The target is Se29, a protein from an Alphabaculovirus, and the sequence used here may be a single domain of it. Its binding site is helical, with lysines and polar side chains set around a few hydrophobic ones.

Target sequence: MNDVVEALTLAQIFTSLRLYHRAISCYNLAVHFFNLLKAHKQLDGSIIKMIDEKILKCVKKCQKLKNTIFINQSTKHYNQSTKQIFTLL

The starting binder, an antibody Fv: VH: EVQLVESGGGLIQPGGSLRLSCVVSGFTSPPPWMSWIRQAPGKGLEWVSVILLPNNKYYADSVKGRFTISRDSSQNTLYLQMNSLRAEDTAVYYCARKDHLLYAWGQGTLVTVSS VL: DIQMTQSPSPLSASVGDRVTITCQASQDVDDDLNWYQQKPGKAPKLLIHDATSLQAGVPSRFSGSGSGTDFTFTISSLQPEDIATYYCQQLNSIPFTFGGGTKVEIK

The predicted pose of the binder on its target:
């Protein structure tokens, strides 16, 4: 439990600092710790469902962060290409 | 361009088994989210199953214990193993993928479960 | 399970009309709501993701709004090629349930 809380806290901190690759790594780590909790055979169905909902949120957050990285990279590429074209004129 | 092509549908008797395949092309990395959705003739869409990276699998209650979702990431192929088929499983089965840029569907493959 | 209720169904409108379809979730789904278009004999196509975000390549006459439990899909000026069945889907909680669909027809 503490490992999951630390991973999620770090993910939020790294997101706020725009350290998106590190934030993604922390969300993936949180999913890993959630999967370890599910492997504990004593959990009932309602607790497993709650863990699965939290895993899903982590996966969604990773997708949003990857989209942010992609948009940032595509904007840089477009601007570099436009600048290069103007230089040739 | 991303393309999804389903195969493996057909006519099967109740209690039989089929394995559906979905070949995904046009990308360089495994998608983090792949799903099976079905549509009975003349009916609406029903979610069947999803697989999330790294390997988290989830199922609709109507298929839990009978269907198994899996993938071969080296071949970019999604599978649905369908066992103990029932008449109510008759549907067009679609695969779909979601990543940070795209949510795309295949064309579907028809599964008919009838005596 | 979260139930998704679509209305109206069916819907008749004239070319050029503003078309509005609503989707109500039985529980809060945040903005985890997609809209799909399905033409007869074809696979569904994503139009709107995350309640309001237009999928790349989708015409701007399509839009989505709402969050929580009440969602609206709008076609600002209906075109003949927009004749289809439209579905909402929540992706907040497993199972990822669909609405019953709204068939849009021309008067």
């Amino acid at each position: 439990m503490n490992d999951v809380v630390e991973a999620l806290t770090l993910a939020q901190i790294f997101t706020s600092l725009r350290l998106y690759h590190r934030a993604i790594s922390c969300y993936n780590l949180a999913v890993h710790f959630f999967n370890l909790l599910k492997a504990h055979k004593q959990l009932d169905g309602s607790i497993i469902k709650m863990i699965d909902e939290k895993i899903l949120k982590c996966v969604k957050k990773c997708q949003k962060l990857k989209n942010t990285i992609f948009i940032n990279q595509s904007t840089k590429h477009y601007n570099q290409s436009t600048k290069q074209i103007f230089t040739l004129l | 361009e991303v393309q999804l092509v389903e195969s493996g549908g057909g006519l099967i008797q109740p209690g039989g088994s089929l394995r559906l395949s979905c070949v995904v092309s046009g990308f360089t990395s495994p998608p983090p989210w792949m799903s099976w959705i079905r549509q009975a003739p003349g009916k609406g869409l029903e979610w069947v199953s999803v697989i999330l990276l790294p390997n988290n699998k989830y199922y609709a209650d109507s298929v839990k214990g009978r269907f198994t979702i899996s993938r071969d990431s080296s071949q970019n192929t999604l599978y649905l193993q369908m066992n103990s088929l029932r008449a109510e499983d008759t549907a067009v089965y679609y695969c779909a993928r979601k990543d940070h840029l795209l949510y795309a569907w295949g064309q579907g493959t028809l599964v008919t479960v009838s005596s | 399970d979260i139930q998704m209720t679509q209305s109206p169904s069916p819907l008749s409108a004239s070319v050029g009309d503003r078309v509005t379809i609503t989707c109500q979730a039985s529980q809060d789904v945040d903005d985890d709501l997609n809209w799909y278009q399905q033409k007869p004999g074809k696979a569904p196509k994503l139009l709107i993701h995350d309640a309001t975000s237009l999928q790349a390549g989708v015409p701007s006459r399509f839009s989505g709004s709402g969050s929580g439990t009440d969602f609206t899909f709008t076609i600002s000026s209906l075109q003949p090629e927009d004749i289809a069945t439209y579905y909402c889907q929540q992706l907040n909680s497993i199972p990822f349930t669909f609405g019953g669909g709204t068939k849009v027809e021309i008067k």

Every structure and outcome here is a model prediction, and experiments might show something different. Binder residues carry H: for the heavy chain or L: for the light chain, target residues have no prefix, and numbering is sequential along each chain. Each step modifies the incumbent, the best design so far, and is judged against it.

What happens with L:D31L and L:I94L, which replace residues that only graze K64 and K49, respectively? Predicted affinity is about the same, so the incumbent stays. Neither leucine finds a steady contact, and there was probably little to lose.

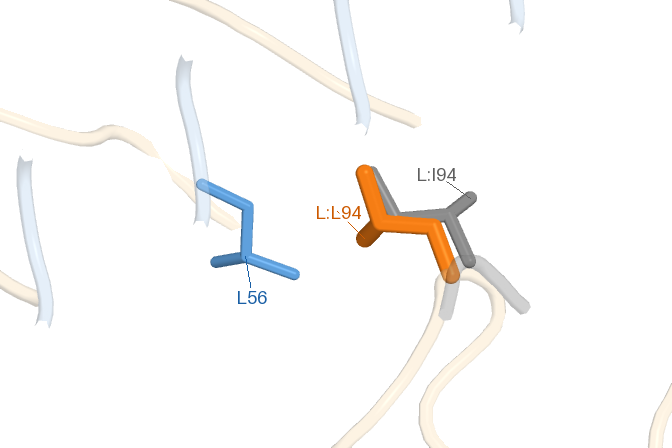
L:I94L is shown near target L56, with the old side chain gray, the new one orange and target residues blue. Dashes in these pictures mark polar contacts in a single prediction; only those that persist from model to model count as bonds in the text.

H:P32 rests on Q63, and the backbone of L:L91 hydrogen-bonds to K60. How does the design fare with H:P32D and L:L91D? The result is a predicted gain, and both are kept. H:D32 still rests on Q63 and adds a salt bridge to K66, L:D91 forms one with K60, and H:W33 extends its packing to V59 and Q63. Pairing acids with lysines is the likely benefit, though the share of each substitution is unknown.

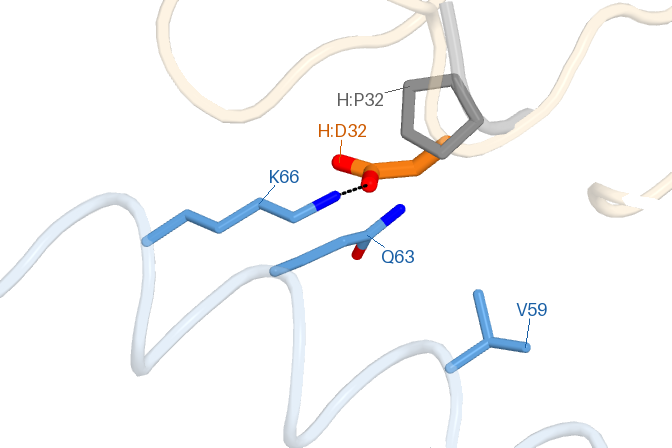
H:P32D is shown with target V59, Q63 and K66.

L:F96 packs against L56, so what does adding a hydroxyl through L:F96Y do? The variant is predicted to bind worse and is dropped. The tyrosine hardly reaches L56, and H:W33 loses Q63. A polar group probably fits poorly in this hydrophobic contact.

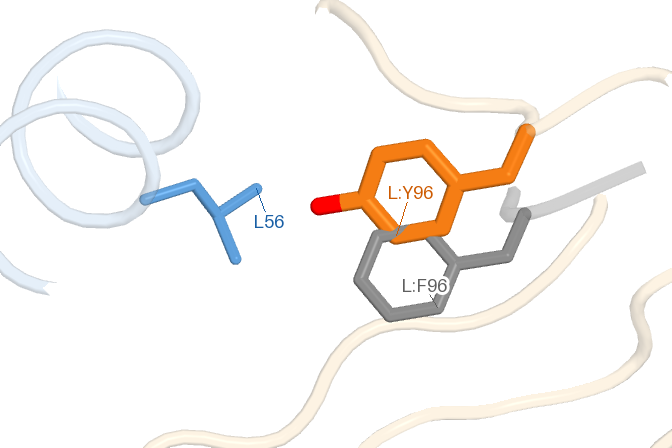
L:F96Y is shown with target L56.

H:P54 has no steady partner, while H:H100 lies against K66 and N67. What comes of H:P54E with H:H100Y? Predicted binding is essentially unchanged, and neither is kept. The glutamate touches V31, and the tyrosine adds F70 and a backbone hydrogen bond to N67, but H:L52 leaves L56. More contacts need not mean a better design.

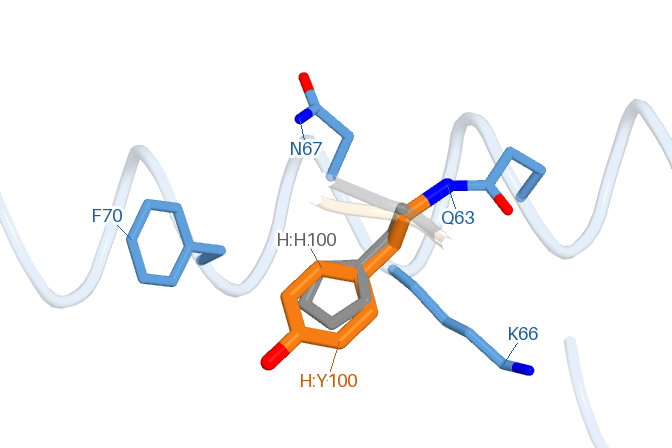
H:H100Y is shown with target Q63, K66, N67 and F70.

How does H:L101R affect a position where leucine packs on F70? The prediction hardly moves, and the leucine stays. Arginine also lies against F70, perhaps using its long aliphatic stem as a stand-in.

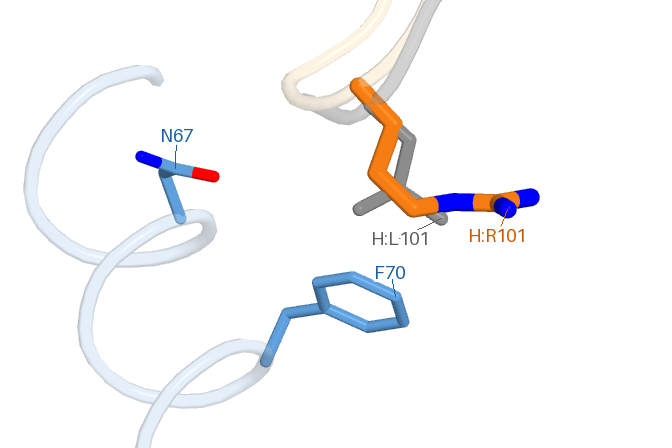
H:L101R is shown with target N67 and F70.

H:Y103 makes no steady contact with the target. What follows from H:Y103E? Predicted affinity is higher, and this becomes the incumbent. The glutamate has no steady partner either, although H:D32 gains a hydrogen bond to Q63. Direct contacts do not explain the result; a shift in the loop or added negative charge facing a lysine-rich site might.

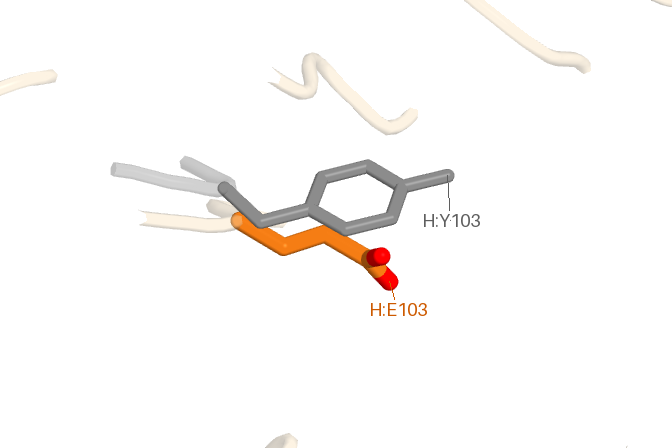
H:Y103E is shown with no target residue close enough to draw.

L:D32 packs against K60 and forms a salt bridge with it. What is the effect of removing its charge with L:D32N? There is no clear predicted change, so the aspartate remains. Asparagine keeps the packing and hydrogen-bonds to K60 and K64, which may compensate.

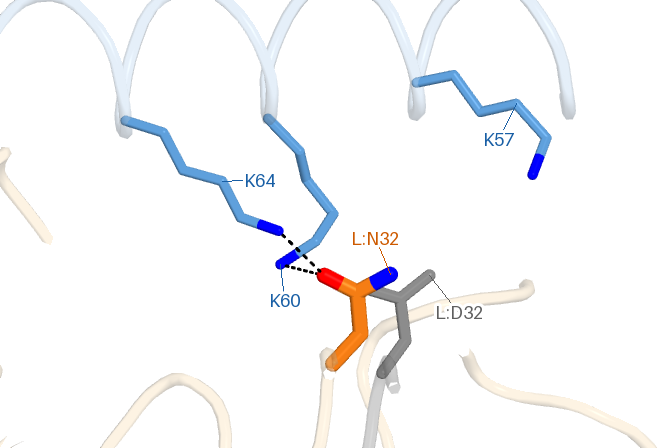
L:D32N is shown with target K57, K60 and K64.

What about H:W33E, which puts an acid in place of a ring lying on V59 and K60? It gives a predicted loss and is discarded. The glutamate holds no steady contact, and neighboring contacts with L56 and Q63 disappear. This spot seems to need a broad packing surface, even with a lysine nearby.

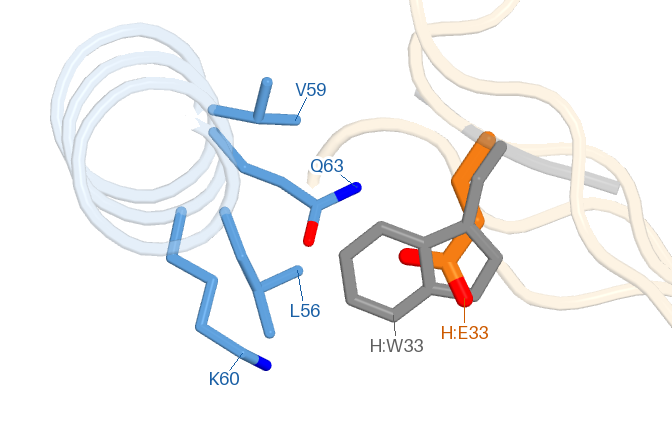
H:W33E is shown with target L56, V59, K60 and Q63.

H:Y58 both packs on D52 and hydrogen-bonds to it. How does the smaller side chain of H:Y58T fare? It is predicted to bind about as well and is not adopted. Threonine keeps the packing, while H:N56 moves its hydrogen bond from N35 to D52, possibly covering for the tyrosine.

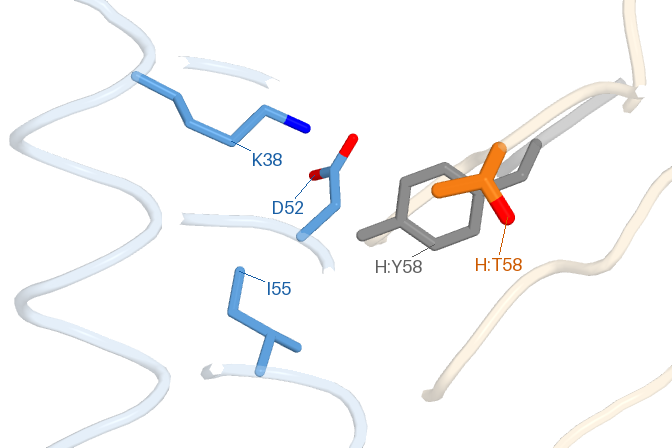
H:Y58T is shown with target K38, D52 and I55.

L:D32 is paired with K60, and L:D50 brushes K60 and K64. Where do L:D32V and L:D50S leave the design? Predicted affinity stays level, and the incumbent stands. Valine only skims K60 and serine has no steady contact. L:D91 may be enough to satisfy that lysine, and new hydrogen bonds from H:K98 and H:D99 to Q63 may also help.

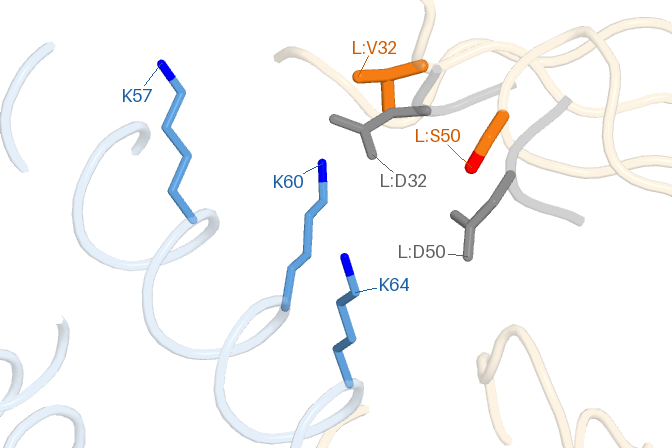
L:D32V and L:D50S are shown with target K57, K60 and K64.

H:D32 engages Q63 and K66, while H:N56 hydrogen-bonds to N35. What do H:D32N and H:N56Q do together? They bring a large predicted loss and are rejected. H:N32 is left barely in reach of either partner, whereas H:Q56 keeps N35 and adds I55. The broken salt bridge is a likely cause, but the pair cannot be separated here.

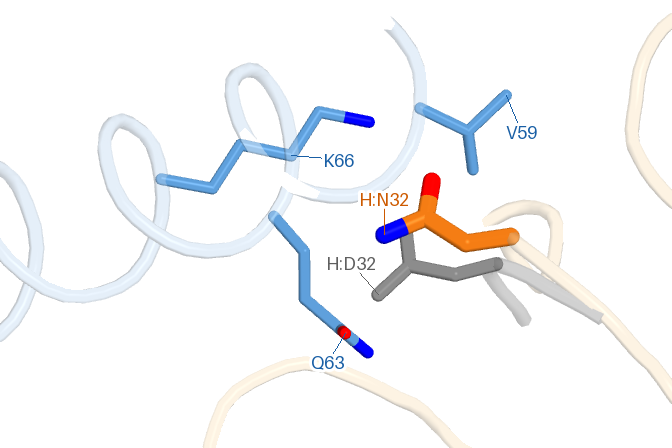
H:D32N is shown with target V59, Q63 and K66.

L:D30 forms a salt bridge with K57, and L:F96 sits on L56. What is the result of L:D30E plus L:F96K? This design is predicted to bind far worse and is set aside. The glutamate preserves the bridge, but the lysine has no steady contact and H:W33 loses V59 and K60. Suspicion falls on L:F96K, since tyrosine at that position also brought a predicted loss.

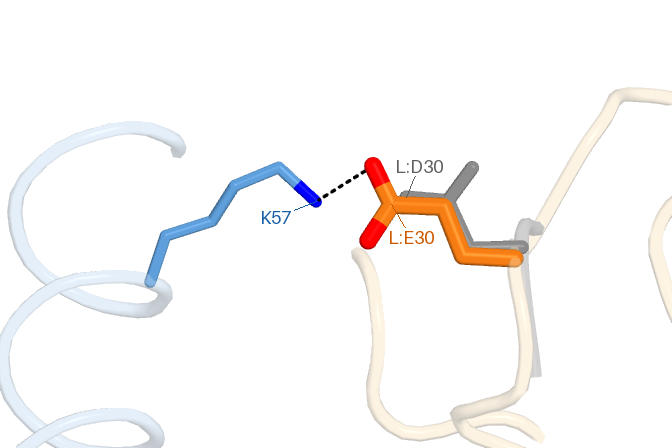
L:D30E is shown with target K57.

How do H:Y58L and L:D50T fare, replacing the tyrosine bonded to D52 and the aspartate grazing K60 and K64? The prediction is about even, so neither is retained. Leucine packs on D52 without a hydrogen bond, and threonine just brushes K64. The tyrosine's hydroxyl again looks dispensable.

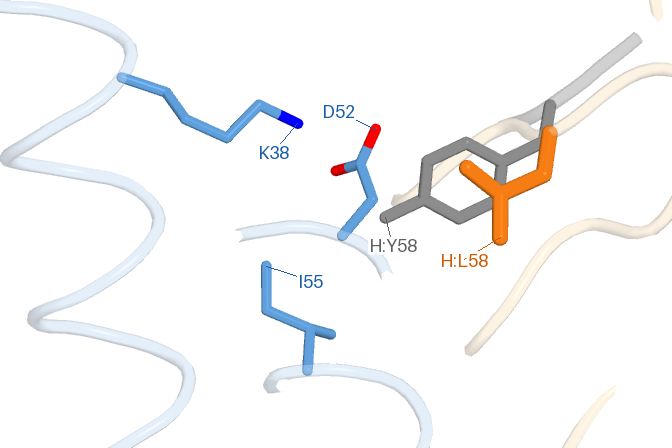
H:Y58L is shown with target K38, D52 and I55.

H:N56 hydrogen-bonds to N35, and L:S93 to E53. What happens with H:N56Q and L:S93A? Predicted affinity is lower, and the incumbent holds. Glutamine keeps N35 and reaches I55, while alanine loses E53 and only grazes L56. The missing hydrogen bond could be responsible, but H:N56Q appears in both this predicted loss and an earlier one, so it may contribute.

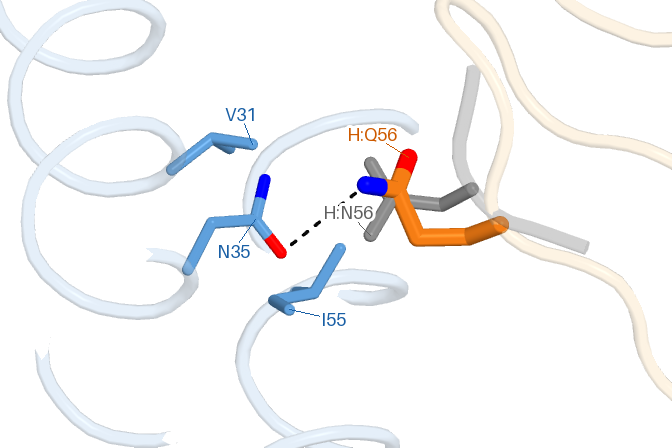
H:N56Q is shown with target V31, N35 and I55.

H:H100 now contacts Q63, K66 and N67, while L:I94 only skims K49 and L56. What do H:H100Y and L:I94W yield? The pair is predicted to bind better, and both enter the incumbent. Tyrosine packs on K66 and F70 and keeps the backbone hydrogen bond to N67. Tryptophan spreads over D52, E53 and L56, hydrogen-bonding to the backbone of D52, with a backbone hydrogen bond to E53 as well. Since H:H100Y made no clear difference alongside H:P54E, the tryptophan is the likelier source, though it is never tested alone.

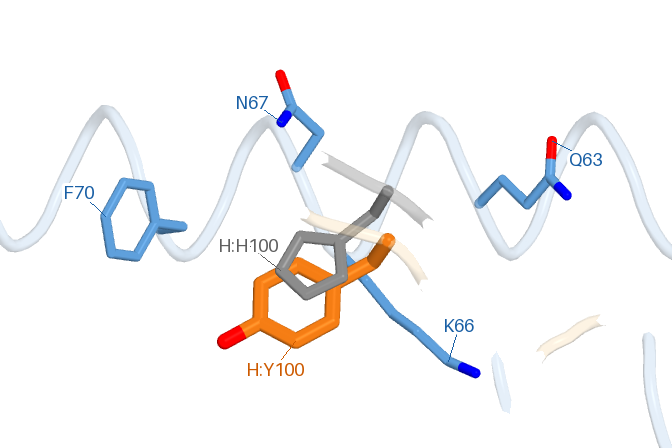
H:H100Y is shown with target Q63, K66, N67 and F70.

With H:Y100 now beside H:L101 on F70, how does H:L101R fare? Predicted binding is again level, and leucine is retained. Arginine keeps the F70 contact, and its charge seems to add nothing.

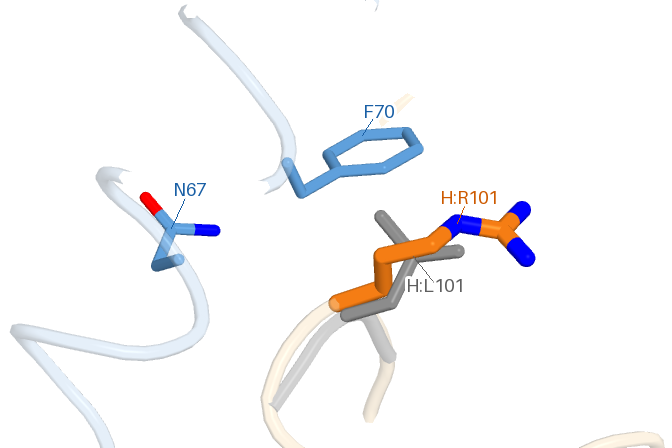
H:L101R is shown with target N67 and F70.

What if that substitution of the leucine on F70, H:L101R, is joined by H:L53G, at a position with no steady contact? No clear predicted gain or loss follows, and the incumbent is unchanged. Arginine still meets F70 and glycine has no steady partner, so the interface apparently depends little on H:L53.

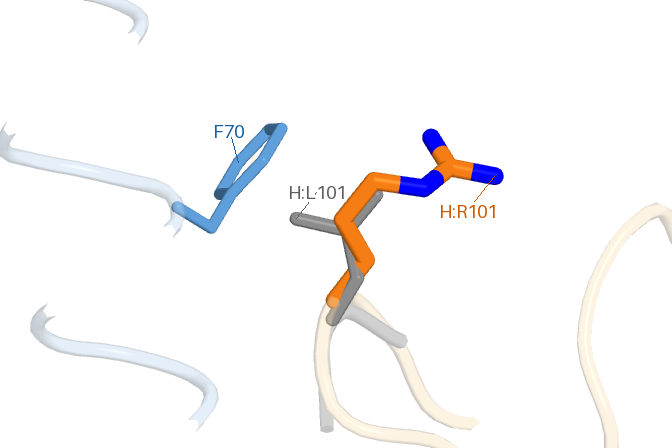
H:L101R is shown with target F70.

What does H:Y58P do to the tyrosine's packing and hydrogen bond with D52? The outcome is a predicted loss, and the tyrosine stays. Proline makes no steady contact, and the hydrogen bonds from H:N56 to N35 and from L:S93 to E53 vanish. Unlike threonine and leucine, it gives up the packing and may also distort the backbone.

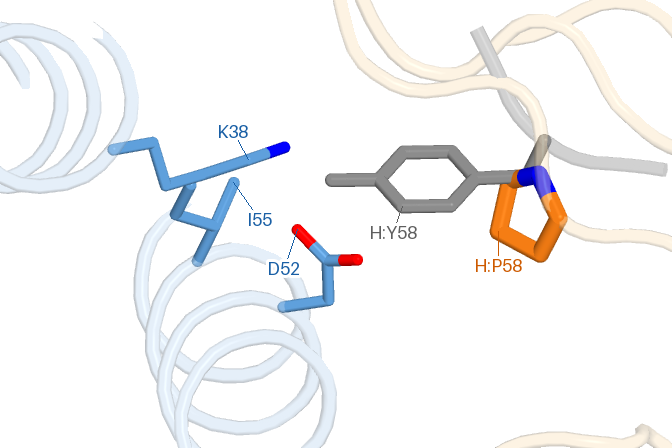
H:Y58P is shown with target K38, D52 and I55.

The best design overall carries H:P32D, H:H100Y, H:Y103E, L:L91D and L:I94W. It is predicted to bind far better than the start, and its interface is modelled with confidence.

Final design: VH: EVQLVESGGGLIQPGGSLRLSCVVSGFTSPPDWMSWIRQAPGKGLEWVSVILLPNNKYYADSVKGRFTISRDSSQNTLYLQMNSLRAEDTAVYYCARKDYLLEAWGQGTLVTVSS VL: DIQMTQSPSPLSASVGDRVTITCQASQDVDDDLNWYQQKPGKAPKLLIHDATSLQAGVPSRFSGSGSGTDFTFTISSLQPEDIATYYCQQDNSWPFTFGGGTKVEIK

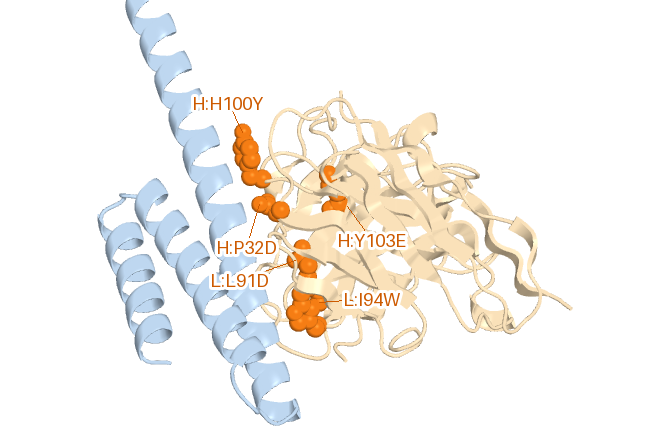
The final complex is shown with the target pale blue, the binder pale orange and the side chains that differ from the start as orange spheres.

For this target, the predictions favor aromatic packing surrounded by acids. The center calls for tryptophan at H:33, over V59, K60 and Q63, and phenylalanine at L:96, against L56. Tryptophan at L:94 extends that surface to D52 and E53, while tyrosine at H:100 covers K66 and F70. Aspartates at H:32 and L:91 pair with K66 and K60, and glutamate at H:103 is favored without any steady contact.

The edges are more forgiving. L:32 and L:50 can give up their charge, H:101 accepts leucine or arginine on F70, and H:58 accepts several side chains that still pack on D52. The predictions argue against polar or charged replacements in the aromatic center and against proline at H:58. With less certainty, since these substitutions came in pairs, they also favor keeping the charge of H:D32, the short amide of H:N56 at N35 and the hydroxyl of L:S93 at E53.